# Side-chain chemistry of an antibody Fv against a halobacterial output domain

The site on this halobacterial output domain-containing protein poses a mixed chemical problem. An arginine sits within a run of acidic residues, beside a patch of aromatic and aliphatic side chains, so a binder faces both signs of charge and nonpolar surface at once.

Target: MSKTARERLTPIDGAEDRPVYVDDREETYHTWYDTAAYEPVSTALVVAVASIRGVDVEDLERVSRYVDPDALNALVRHWDERDEREGRGRRTISFPFGGCAVTVYADGEIVIDPT

Starting antibody Fv: VH: QVQLVQSGAEVKKPGASVKVSCKAFGYNFEDYSIHWVRQAPGQGLEWVGWIHPISKHTRYAQKFQGRVTMTRDTSISTAYMELSRLRSDDTAVYYCARRVTKRHGALDSWGQGTMVTVSS VL: DIQMTQSPSSVSASVGDRVTIACQASQYIEDYLNWYQQRPGKAPQLLIYAASSLQSGVPSRFSGSGSGTDFTLTINSLQPEDFATYYCQQADEYPLTFGGGTKLEIK

Folding the sequences together gives this model.
């Protein structure tokens, strides 16, 4: 039996502020926001993309050009407040940012595909 | 049409370094990782390592760790492999290749190869 | 590391023959198995990806099968240009590894 996606993840270099992992087989990057934390998911994804690209956050285009960060944060809070028993599959939102395809999952996973 | 064009053959002495270039044409260079594979005379194929298209993060086969450095310059669509502390068993043709994730990680386009000969 | 065992190491055949080349992985790799053809003095070229999918431009006389650990490449009705060395390669985990090759020679 081959490794699961989670078992393939290894940490990337230089992600000091936020752990970021790579799936070498799929060439995707993975990080997690804490659904109970005070940090906005919009901040978490921006920091992660900056780490993946090896740039400072200030060097990236504004996330607001691609998704309203307040709406994204509100949506994630809404997902966190609902009982998981209602869901079918994983609820997600996807948008481009920083030259990557970004997908935010209700379970706290952020997947970043630098295609 | 996709094409990878490599730098010319090199003859080196033991202990030297070599840097091989791989210039990409016909596709968006940042969309695909570049892998390096070598082939000693009369032998099979051996993966050396790869560089991620966006992050510039690298993975190297264990036997090359500490001796190989892979870099890229996106402004000229070129990847590089530098191998240091050369020894005679590094004599091989070195290929660059483009990896396609949608095709289960296949190497769908290969450079023509660069012969590196290491001799006293 | 995943070891790829390829057999036979060489085969002699005539134009028009059917040839089967085997490749075995040391662990389960799903269908992350790719096949390459290398003509003498040339770079390898992709033939088959995902165990059984033909790369664009590859003649239909080439086919691949298998999943898990055991894979085959079949060439029906050999042509003169098919005399080459064939390699399998797993892409399930790093380091990427190749089979030892099968040299197909004219009889």
């Amino acid at each position: 039996m081959s490794k699961t996606a989670r078992e393939r993840l290894t940490p990337i270099d230089g992600a000091e502020d936020r752990p970021v992992y790579v799936d070498d087989r799929e060439e995707t990057y993975h990080t997690w926001y804490d659904t109970a934390a005070y940090e906005p998911v919009s901040t978490a994804l921006v920091v992660a993309v900056a780490s993946i690209r090896g740039v400072d956050v200030e060097d990236l285009e504004r996330v607001s050009r691609y998704v309203d960060p307040d709406a994204l944060n509100a949506l994630v809070r809404h997902w966190d407040e609902r009982d998981e028993r209602e869901g079918r599959g994983r609820r997600t939102i996807s948008f481009p940012f920083g030259g990557c395809a970004v997908t935010v999952y209700a379970d706290g996973e952020i997947v970043i595909d630098p295609t | 049409q996709v094409q990878l064009v490599q730098s010319g053959a090199e003859v080196k002495k033991p202990g030297a370094s070599v840097k091989v270039s791989c210039k990409a044409f016909g596709y968006n260079f940042e969309d695909y990782s570049i892998h390096w594979v070598r082939q000693a005379p009369g032998q099979g194929l051996e993966w050396v390592g790869w560089i991620h298209p966006i992050s510039k993060h690298t993975r190297y086969a264990q036997k090359f760790q500490g001796r190989v450095t892979m870099t890229r310059d996106t402004s000229i669509s070129t990847a590089y492999m530098e191998l240091s502390r050369l020894r005679s068993d590094d004599t091989a043709v070195y290929y660059c290749a483009r990896r396609v994730t949608k095709r289960h990680g296949a190497l769908d386009s290969w450079g023509q190869g660069t012969m590196v000969t290491v001799s006293s | 590391d995943i070891q790829m065992t390829q057999s036979p190491s060489s085969v002699s055949a005539s134009v028009g023959d059917r040839v089967t080349i085997a490749c075995q992985a040391s662990q389960y790799i799903e269908d992350y198995l790719n096949w390459y053809q290398q003509r003498p003095g040339k770079a390898p070229q992709l033939l088959i990806y995902a165990a059984s999918s033909l790369q664009s431009g590859v003649p239909s006389r080439f086919s691949g099968s298998g999943s898990g650990t055991d894979f085959t490449l079949t060439i029906n009705s050999l042509q003169p240009e098919d005399f080459a060395t064939y390699y399998c390669q797993q892409a399930d985990e790093y380091p990427l590894t190749f089979g030892g090759g099968t040299k197909l020679e004219i009889k």

Nothing here is measured, and all structures and effects on binding are a model's predictions. Binder residues carry H: (heavy chain) or L: (light chain), target residues have no prefix, and numbering is sequential along each chain. Each mutant is made from the running best, initially the starting Fv.

(1) Judged against the running best, H:I54E with L:A91E confers greatly diminished predicted binding. H:Ile54 in CDR-H2 rests against Arg53 and Pro114, while L:Ala91 in CDR-L3 grazes Arg25. The mutant cannot be placed reliably. Charge at a nonpolar contact may be costly, but neither change is tested alone.

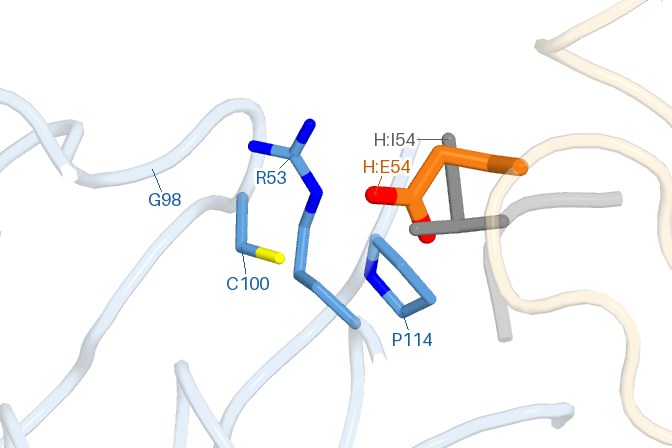
H:I54E overlaid on the earlier pose near Arg53 and Pro114, with the old side chain gray, the new one orange and target residues blue. Throughout, dashed lines are the polar contacts of just the one model drawn; some don't hold up in repeat predictions, and the text doesn't count them.

(2) If we introduce H:H52L, the model predicts tighter binding. This CDR-H2 position trades contact with Pro114 for contact with Tyr29, and L:Tyr32 gains a hydrogen bond to Arg25. Leucine plausibly suits this largely nonpolar patch better than the polar histidine. The mutant becomes the running best.

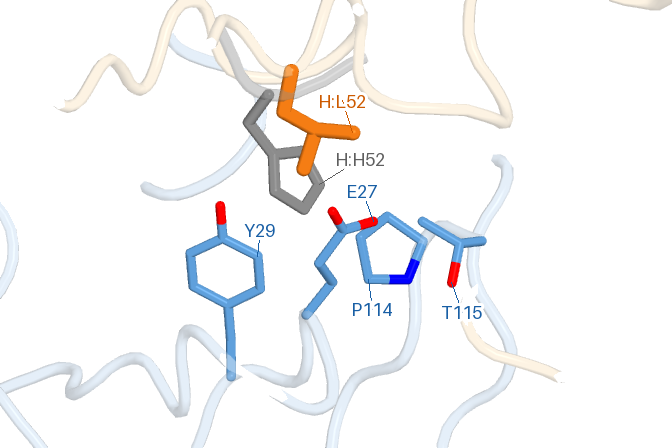
H:H52L with Glu27, Tyr29 and Pro114.

(3) Our calculations indicate that H:L52V, L:Y28W and L:Y32V together strongly disfavor complex formation. Beforehand, H:Leu52 meets Tyr29, and in CDR-L1, L:Tyr28 lies against Met1 while L:Tyr32 hydrogen-bonds to Arg25 and Glu26. No dependable pose emerges. Valine lacks both leucine's reach and tyrosine's hydroxyl, and either loss could contribute.

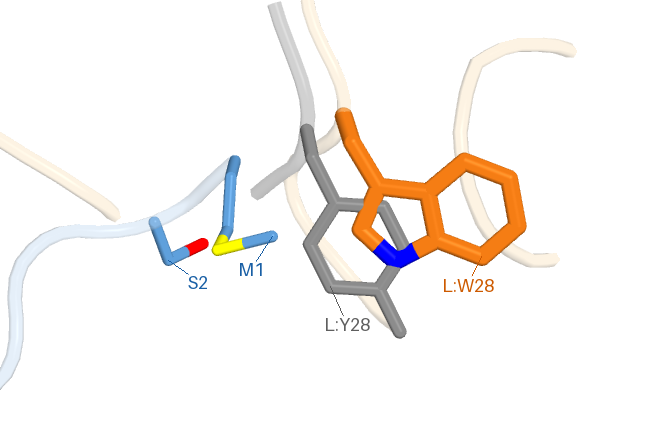
L:Y28W beside Met1 and Ser2.

(4) The bottom line on H:R99G, H:T101V and L:Y94E is much poorer predicted binding, with no trustworthy pose. Glycine removes the CDR-H3 arginine that pairs with Glu27 and hydrogen-bonds to the Arg25 backbone. Glutamate puts negative charge where L:Tyr94 meets Asp24. Both seem likelier causes than the similarly sized valine replacing H:Thr101 against Glu27.

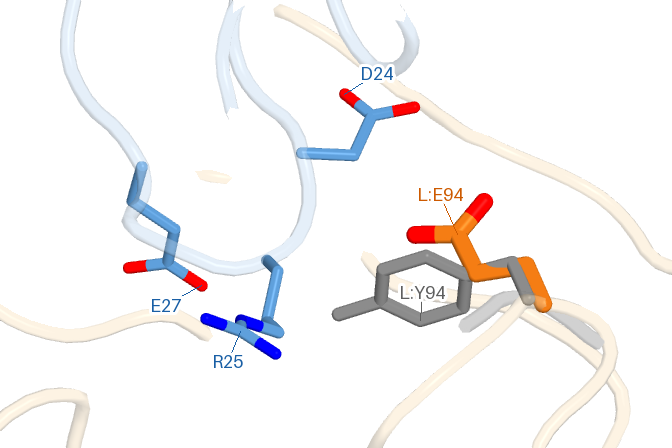
L:Y94E overlaid on the earlier pose near Asp24, Arg25 and Glu27.

(5) In silico, the affinity of the H:D31R, H:H57Y and H:T101V mutant improves over the running best. H:Tyr57 adds Ile12 to histidine's contact with Val22, and H:Val101 reaches Glu26 as well as Glu27. H:Arg31 in CDR-H1 remains peripheral. Elsewhere, the H:Pro53 backbone bonds to Tyr29 and L:Glu93 pairs with Lys3, although L:Tyr32 loses its bond to Arg25. Broader packing may explain the gain, and all three changes are carried forward.

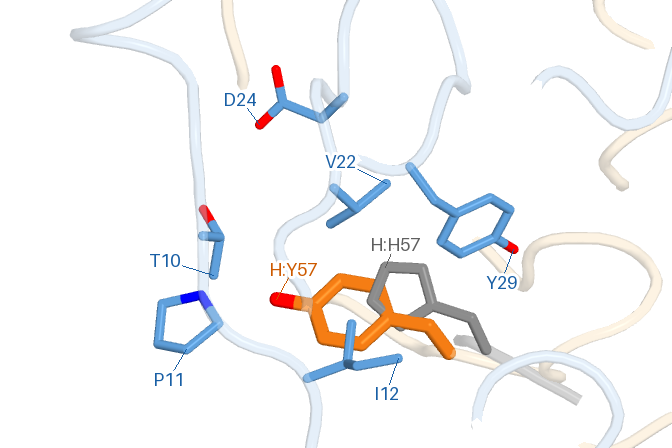
H:H57Y with Thr10, Ile12 and Val22.

(6) Judged against the running best, combining H:I54W, H:S55I and H:R59K sharply diminishes modelled binding. Tryptophan reaches Gly99 but leaves Ile52, isoleucine forfeits serine's hydrogen bond to Tyr29, and lysine keeps the Asp24 salt bridge without the bond to Thr10. H:Trp50 also parts from Asp24 and Glu27, suggesting that the added bulk unseats CDR-H2.

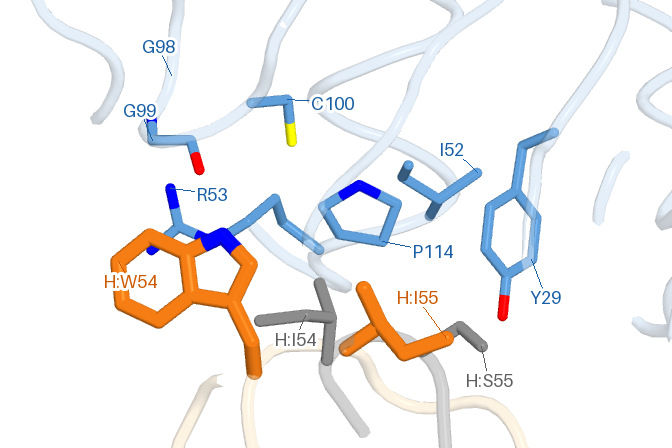
H:I54W and H:S55I with Tyr29, Ile52, Arg53, Gly99 and Pro114.

(7) If we introduce L:I29V, looser binding is expected. The CDR-L1 isoleucine only brushes Ser2, and valine has no lasting contact. Heavy-chain contacts move toward Gly99, Pro114 and Thr115, at the expense of some with Asp24 and Tyr29. The local contacts do not explain the decline.

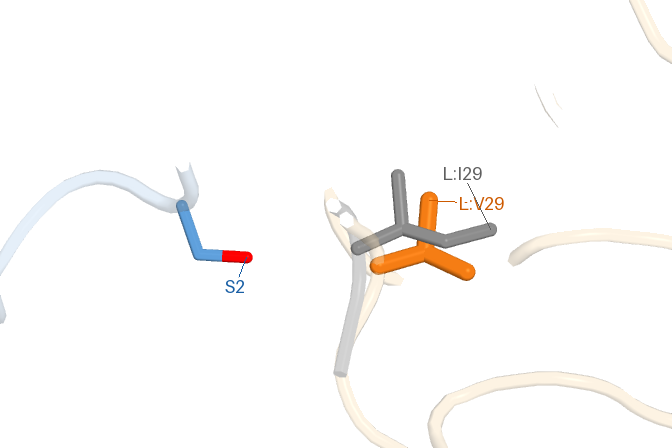
L:I29V beside Ser2.

(8) Our calculations indicate that H:S55D with L:I29L strongly disfavors complex formation. Aspartate retains serine's hydrogen bond to Tyr29 but loses Ile52, while leucine skims Ser2 as isoleucine does. Stripping water from a carboxylate beside nonpolar residues could be the cost, though the two changes are not separated.

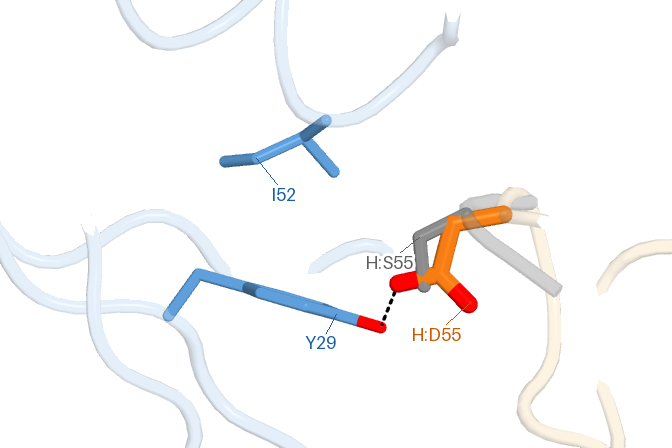
H:S55D with Tyr29 and Ile52.

(9) The net result of H:I54F, H:S55G and L:D92E is poorer computed binding. Phenylalanine exchanges Ile52 for Cys100, and glycine gives up both Tyr29 and Ile52. In CDR-L3, glutamate preserves the Arg25 salt bridge but not the hydrogen bond to Ser2, which also loses its bond to the L:Tyr28 backbone. Any of these losses may matter.

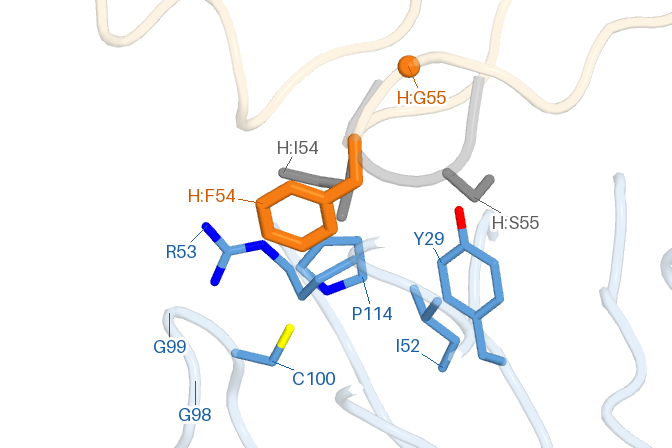
H:I54F and H:S55G with Tyr29, Ile52, Arg53, Cys100 and Pro114.

(10) In silico, the L:E30R mutant's affinity declines steeply relative to the running best. The CDR-L1 glutamate lies against Ser2 and forms a salt bridge with Arg25, whereas arginine confronts Arg25 with like charge. Neighboring bonds to Ser2 and Lys3 also vanish. This single change argues that charge complementarity holds the light chain in place.

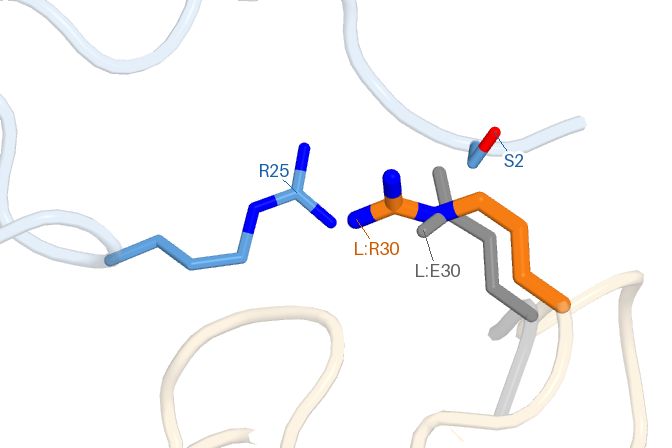
L:E30R with Ser2 and Arg25.

(11) Judged against the running best, L:D92Y with L:E93W confers much weaker predicted binding. The original acids form salt bridges with Arg25 and Lys3, respectively. L:Tyr92 offers only a backbone hydrogen bond to Arg25, while L:Trp93 spreads across Lys3, Arg8, Asp24 and Arg25. The pose shifts and contacts with Met1 and Ser2 are lost, so aromatic surface appears a poor substitute for charge pairing here.

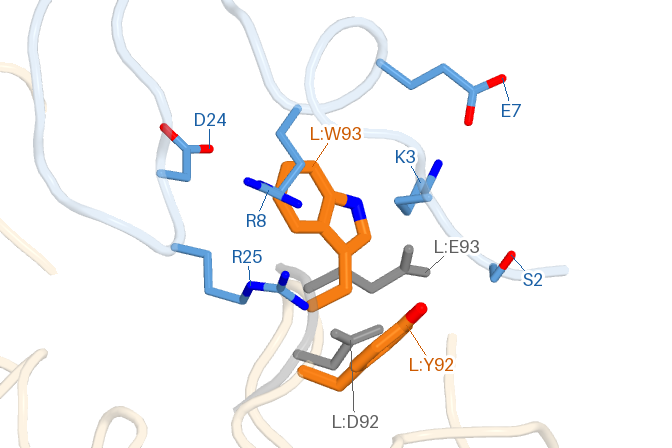
L:D92Y and L:E93W with Ser2, Lys3, Arg8, Asp24 and Arg25.

(12) If we introduce H:S33E, H:P53E and L:Y94R, the model predicts far looser binding and settles on no credible pose. In the running best, H:Ser33 hydrogen-bonds to Glu27, the H:Pro53 backbone bonds to Tyr29, and L:Tyr94 covers Asp24. Repulsion from Glu27, a reshaped CDR-H2 and the missing aromatic ring are all possible causes.

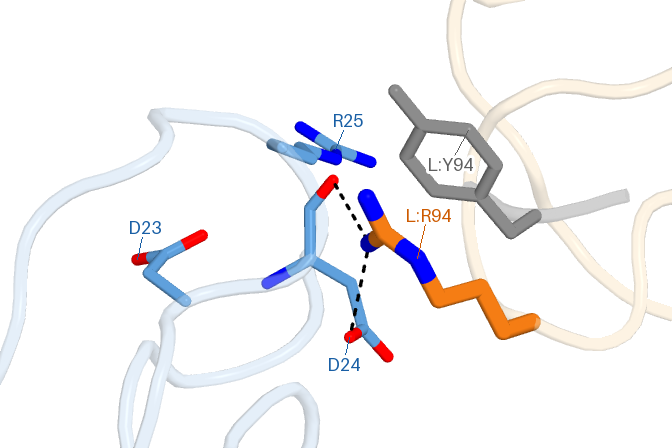
L:Y94R with Asp23, Asp24 and Arg25.

(13) Our calculations indicate that H:Y57V is roughly neutral toward complex formation. Valine keeps tyrosine's contact with Ile12 and loses Val22, suggesting that a small nonpolar group suffices at this CDR-H2 position. The running best retains tyrosine.

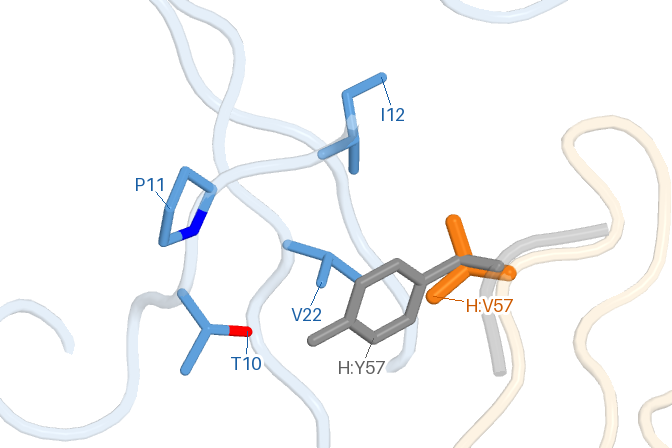
H:Y57V with Thr10, Ile12 and Val22.

(14) The bottom line on H:R31N, H:L52H and H:R103K is poorer predicted binding. H:Asn31 stays marginal, and H:Lys103, like the arginine, has no persistent contact. Histidine returns to Pro114, abandoning leucine's contacts with Val22, Glu27 and Tyr29, and new contacts from H:Lys56 do not compensate. The reversion is the likeliest cause, given mutant 2.

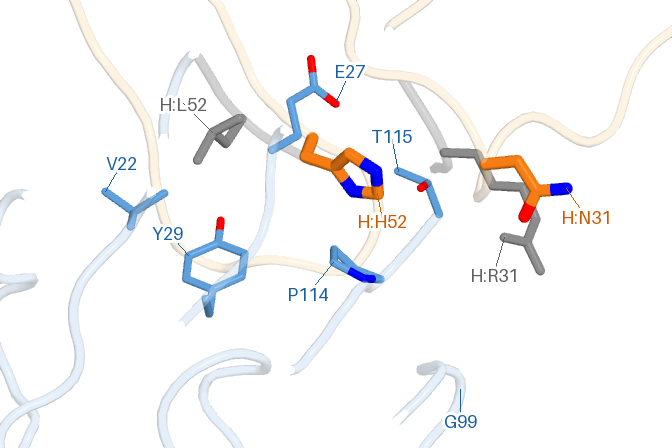
H:L52H and H:R31N with Val22, Glu27, Tyr29, Pro114 and Thr115.

(15) In silico, the affinity of the H:R31G and L:A91S mutant improves over the running best. Where arginine merely grazes the target, glycine forms a backbone hydrogen bond to Thr115. H:Tyr32 also meets Thr115, the H:Ser33 backbone bonds to Glu27, and H:Tyr57 reaches Thr10, although some Tyr29 contacts and the Lys3 salt bridge lapse. L:Ser91, like alanine, only brushes Arg25. Glycine may let CDR-H1 settle closer, but its effect is not isolated. Both changes are kept.

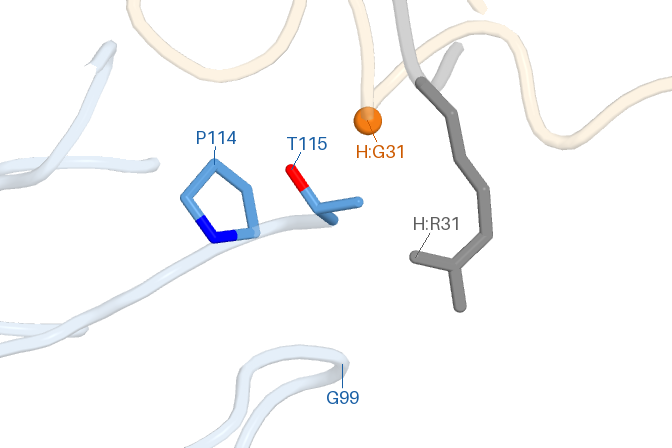
H:R31G with Gly99, Pro114 and Thr115.

(16) Judged against the running best, L:Y94K confers diminished modelled binding. Lysine keeps tyrosine's contact with Asp24, bonds to its backbone and pairs with Glu27. However, H:Trp50 leaves Asp24, and the newly gained contacts of H:Tyr32 and H:Ser33 disappear. Despite gains elsewhere, the ring seems to support the interface better than an extra charge does.

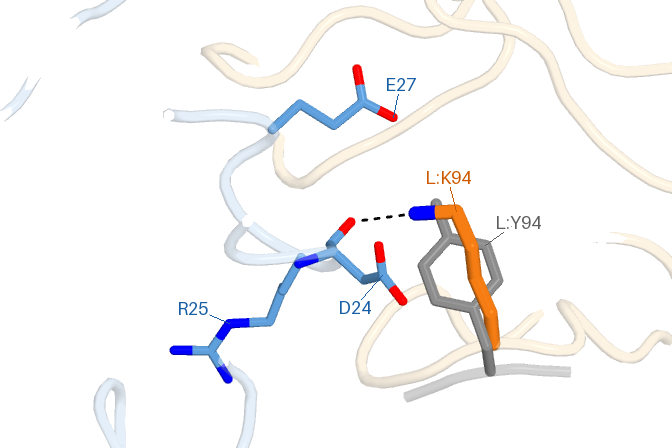
L:Y94K with Asp24, Arg25 and Glu27.

(17) If we introduce H:R59K, predicted binding holds about steady. Either side chain forms the salt bridge from CDR-H2 to Asp24, so positive charge appears to be what matters. This also points away from lysine as the cause of the decline in mutant 6. Arginine is retained.

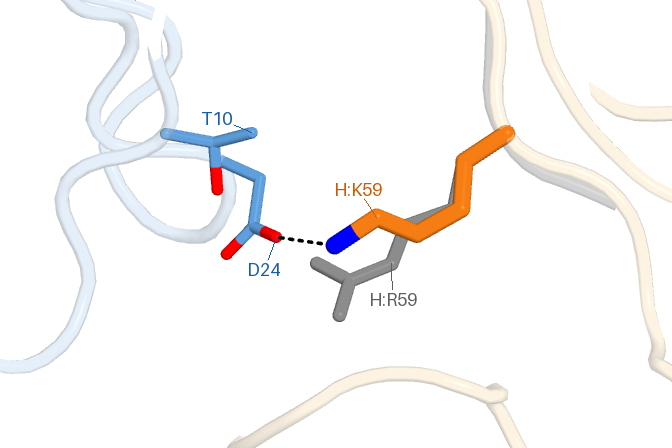
H:R59K with Thr10 and Asp24.

The overall best is mutant 15, which differs from the start by H:D31G, H:H52L, H:H57Y, H:T101V and L:A91S. It is predicted to bind far better than the starting Fv, and its interface is modelled with confidence.

Final design: VH: QVQLVQSGAEVKKPGASVKVSCKAFGYNFEGYSIHWVRQAPGQGLEWVGWILPISKYTRYAQKFQGRVTMTRDTSISTAYMELSRLRSDDTAVYYCARRVVKRHGALDSWGQGTMVTVSS VL: DIQMTQSPSSVSASVGDRVTIACQASQYIEDYLNWYQQRPGKAPQLLIYAASSLQSGVPSRFSGSGSGTDFTLTINSLQPEDFATYYCQQSDEYPLTFGGGTKLEIK

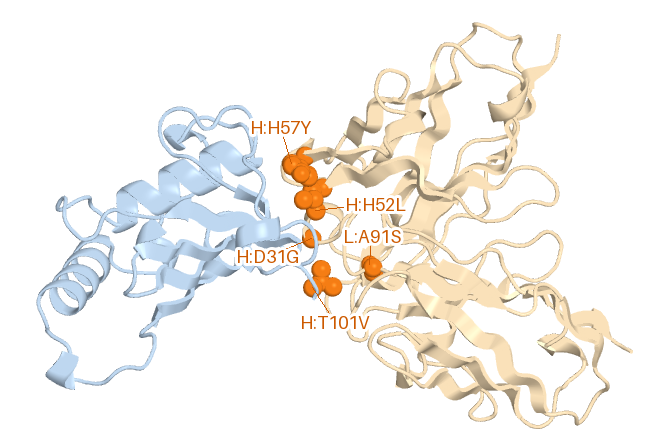
The final complex, with the target pale blue, the binder pale orange and side chains that differ from the start as orange spheres.

The predictions favor a binder that answers the stretch from Asp24 to Glu27 charge for charge. This means acids at L:30 and L:92 for Arg25, arginine or lysine at H:59 for Asp24, and arginine at H:99 for Glu27. H:Ser33 and L:Tyr32 supply hydrogen bonds around these pairs, while H:Trp50, H:Val101 and L:Tyr94 supply packing. On the neighboring nonpolar surface, the model prefers leucine at H:52, isoleucine at H:54, serine at H:55 to bond with Tyr29, and tyrosine or valine at H:57. Glycine at H:31 and serine at L:91 are favored as a pair.

Single changes argue against arginine at L:30, lysine at L:94 and shortening L:Ile29. Combined changes suggest, less firmly, avoiding acids or extra bulk at H:54 and H:55, new acids facing Asp24 or Glu27, and aromatics in place of the CDR-L3 acids.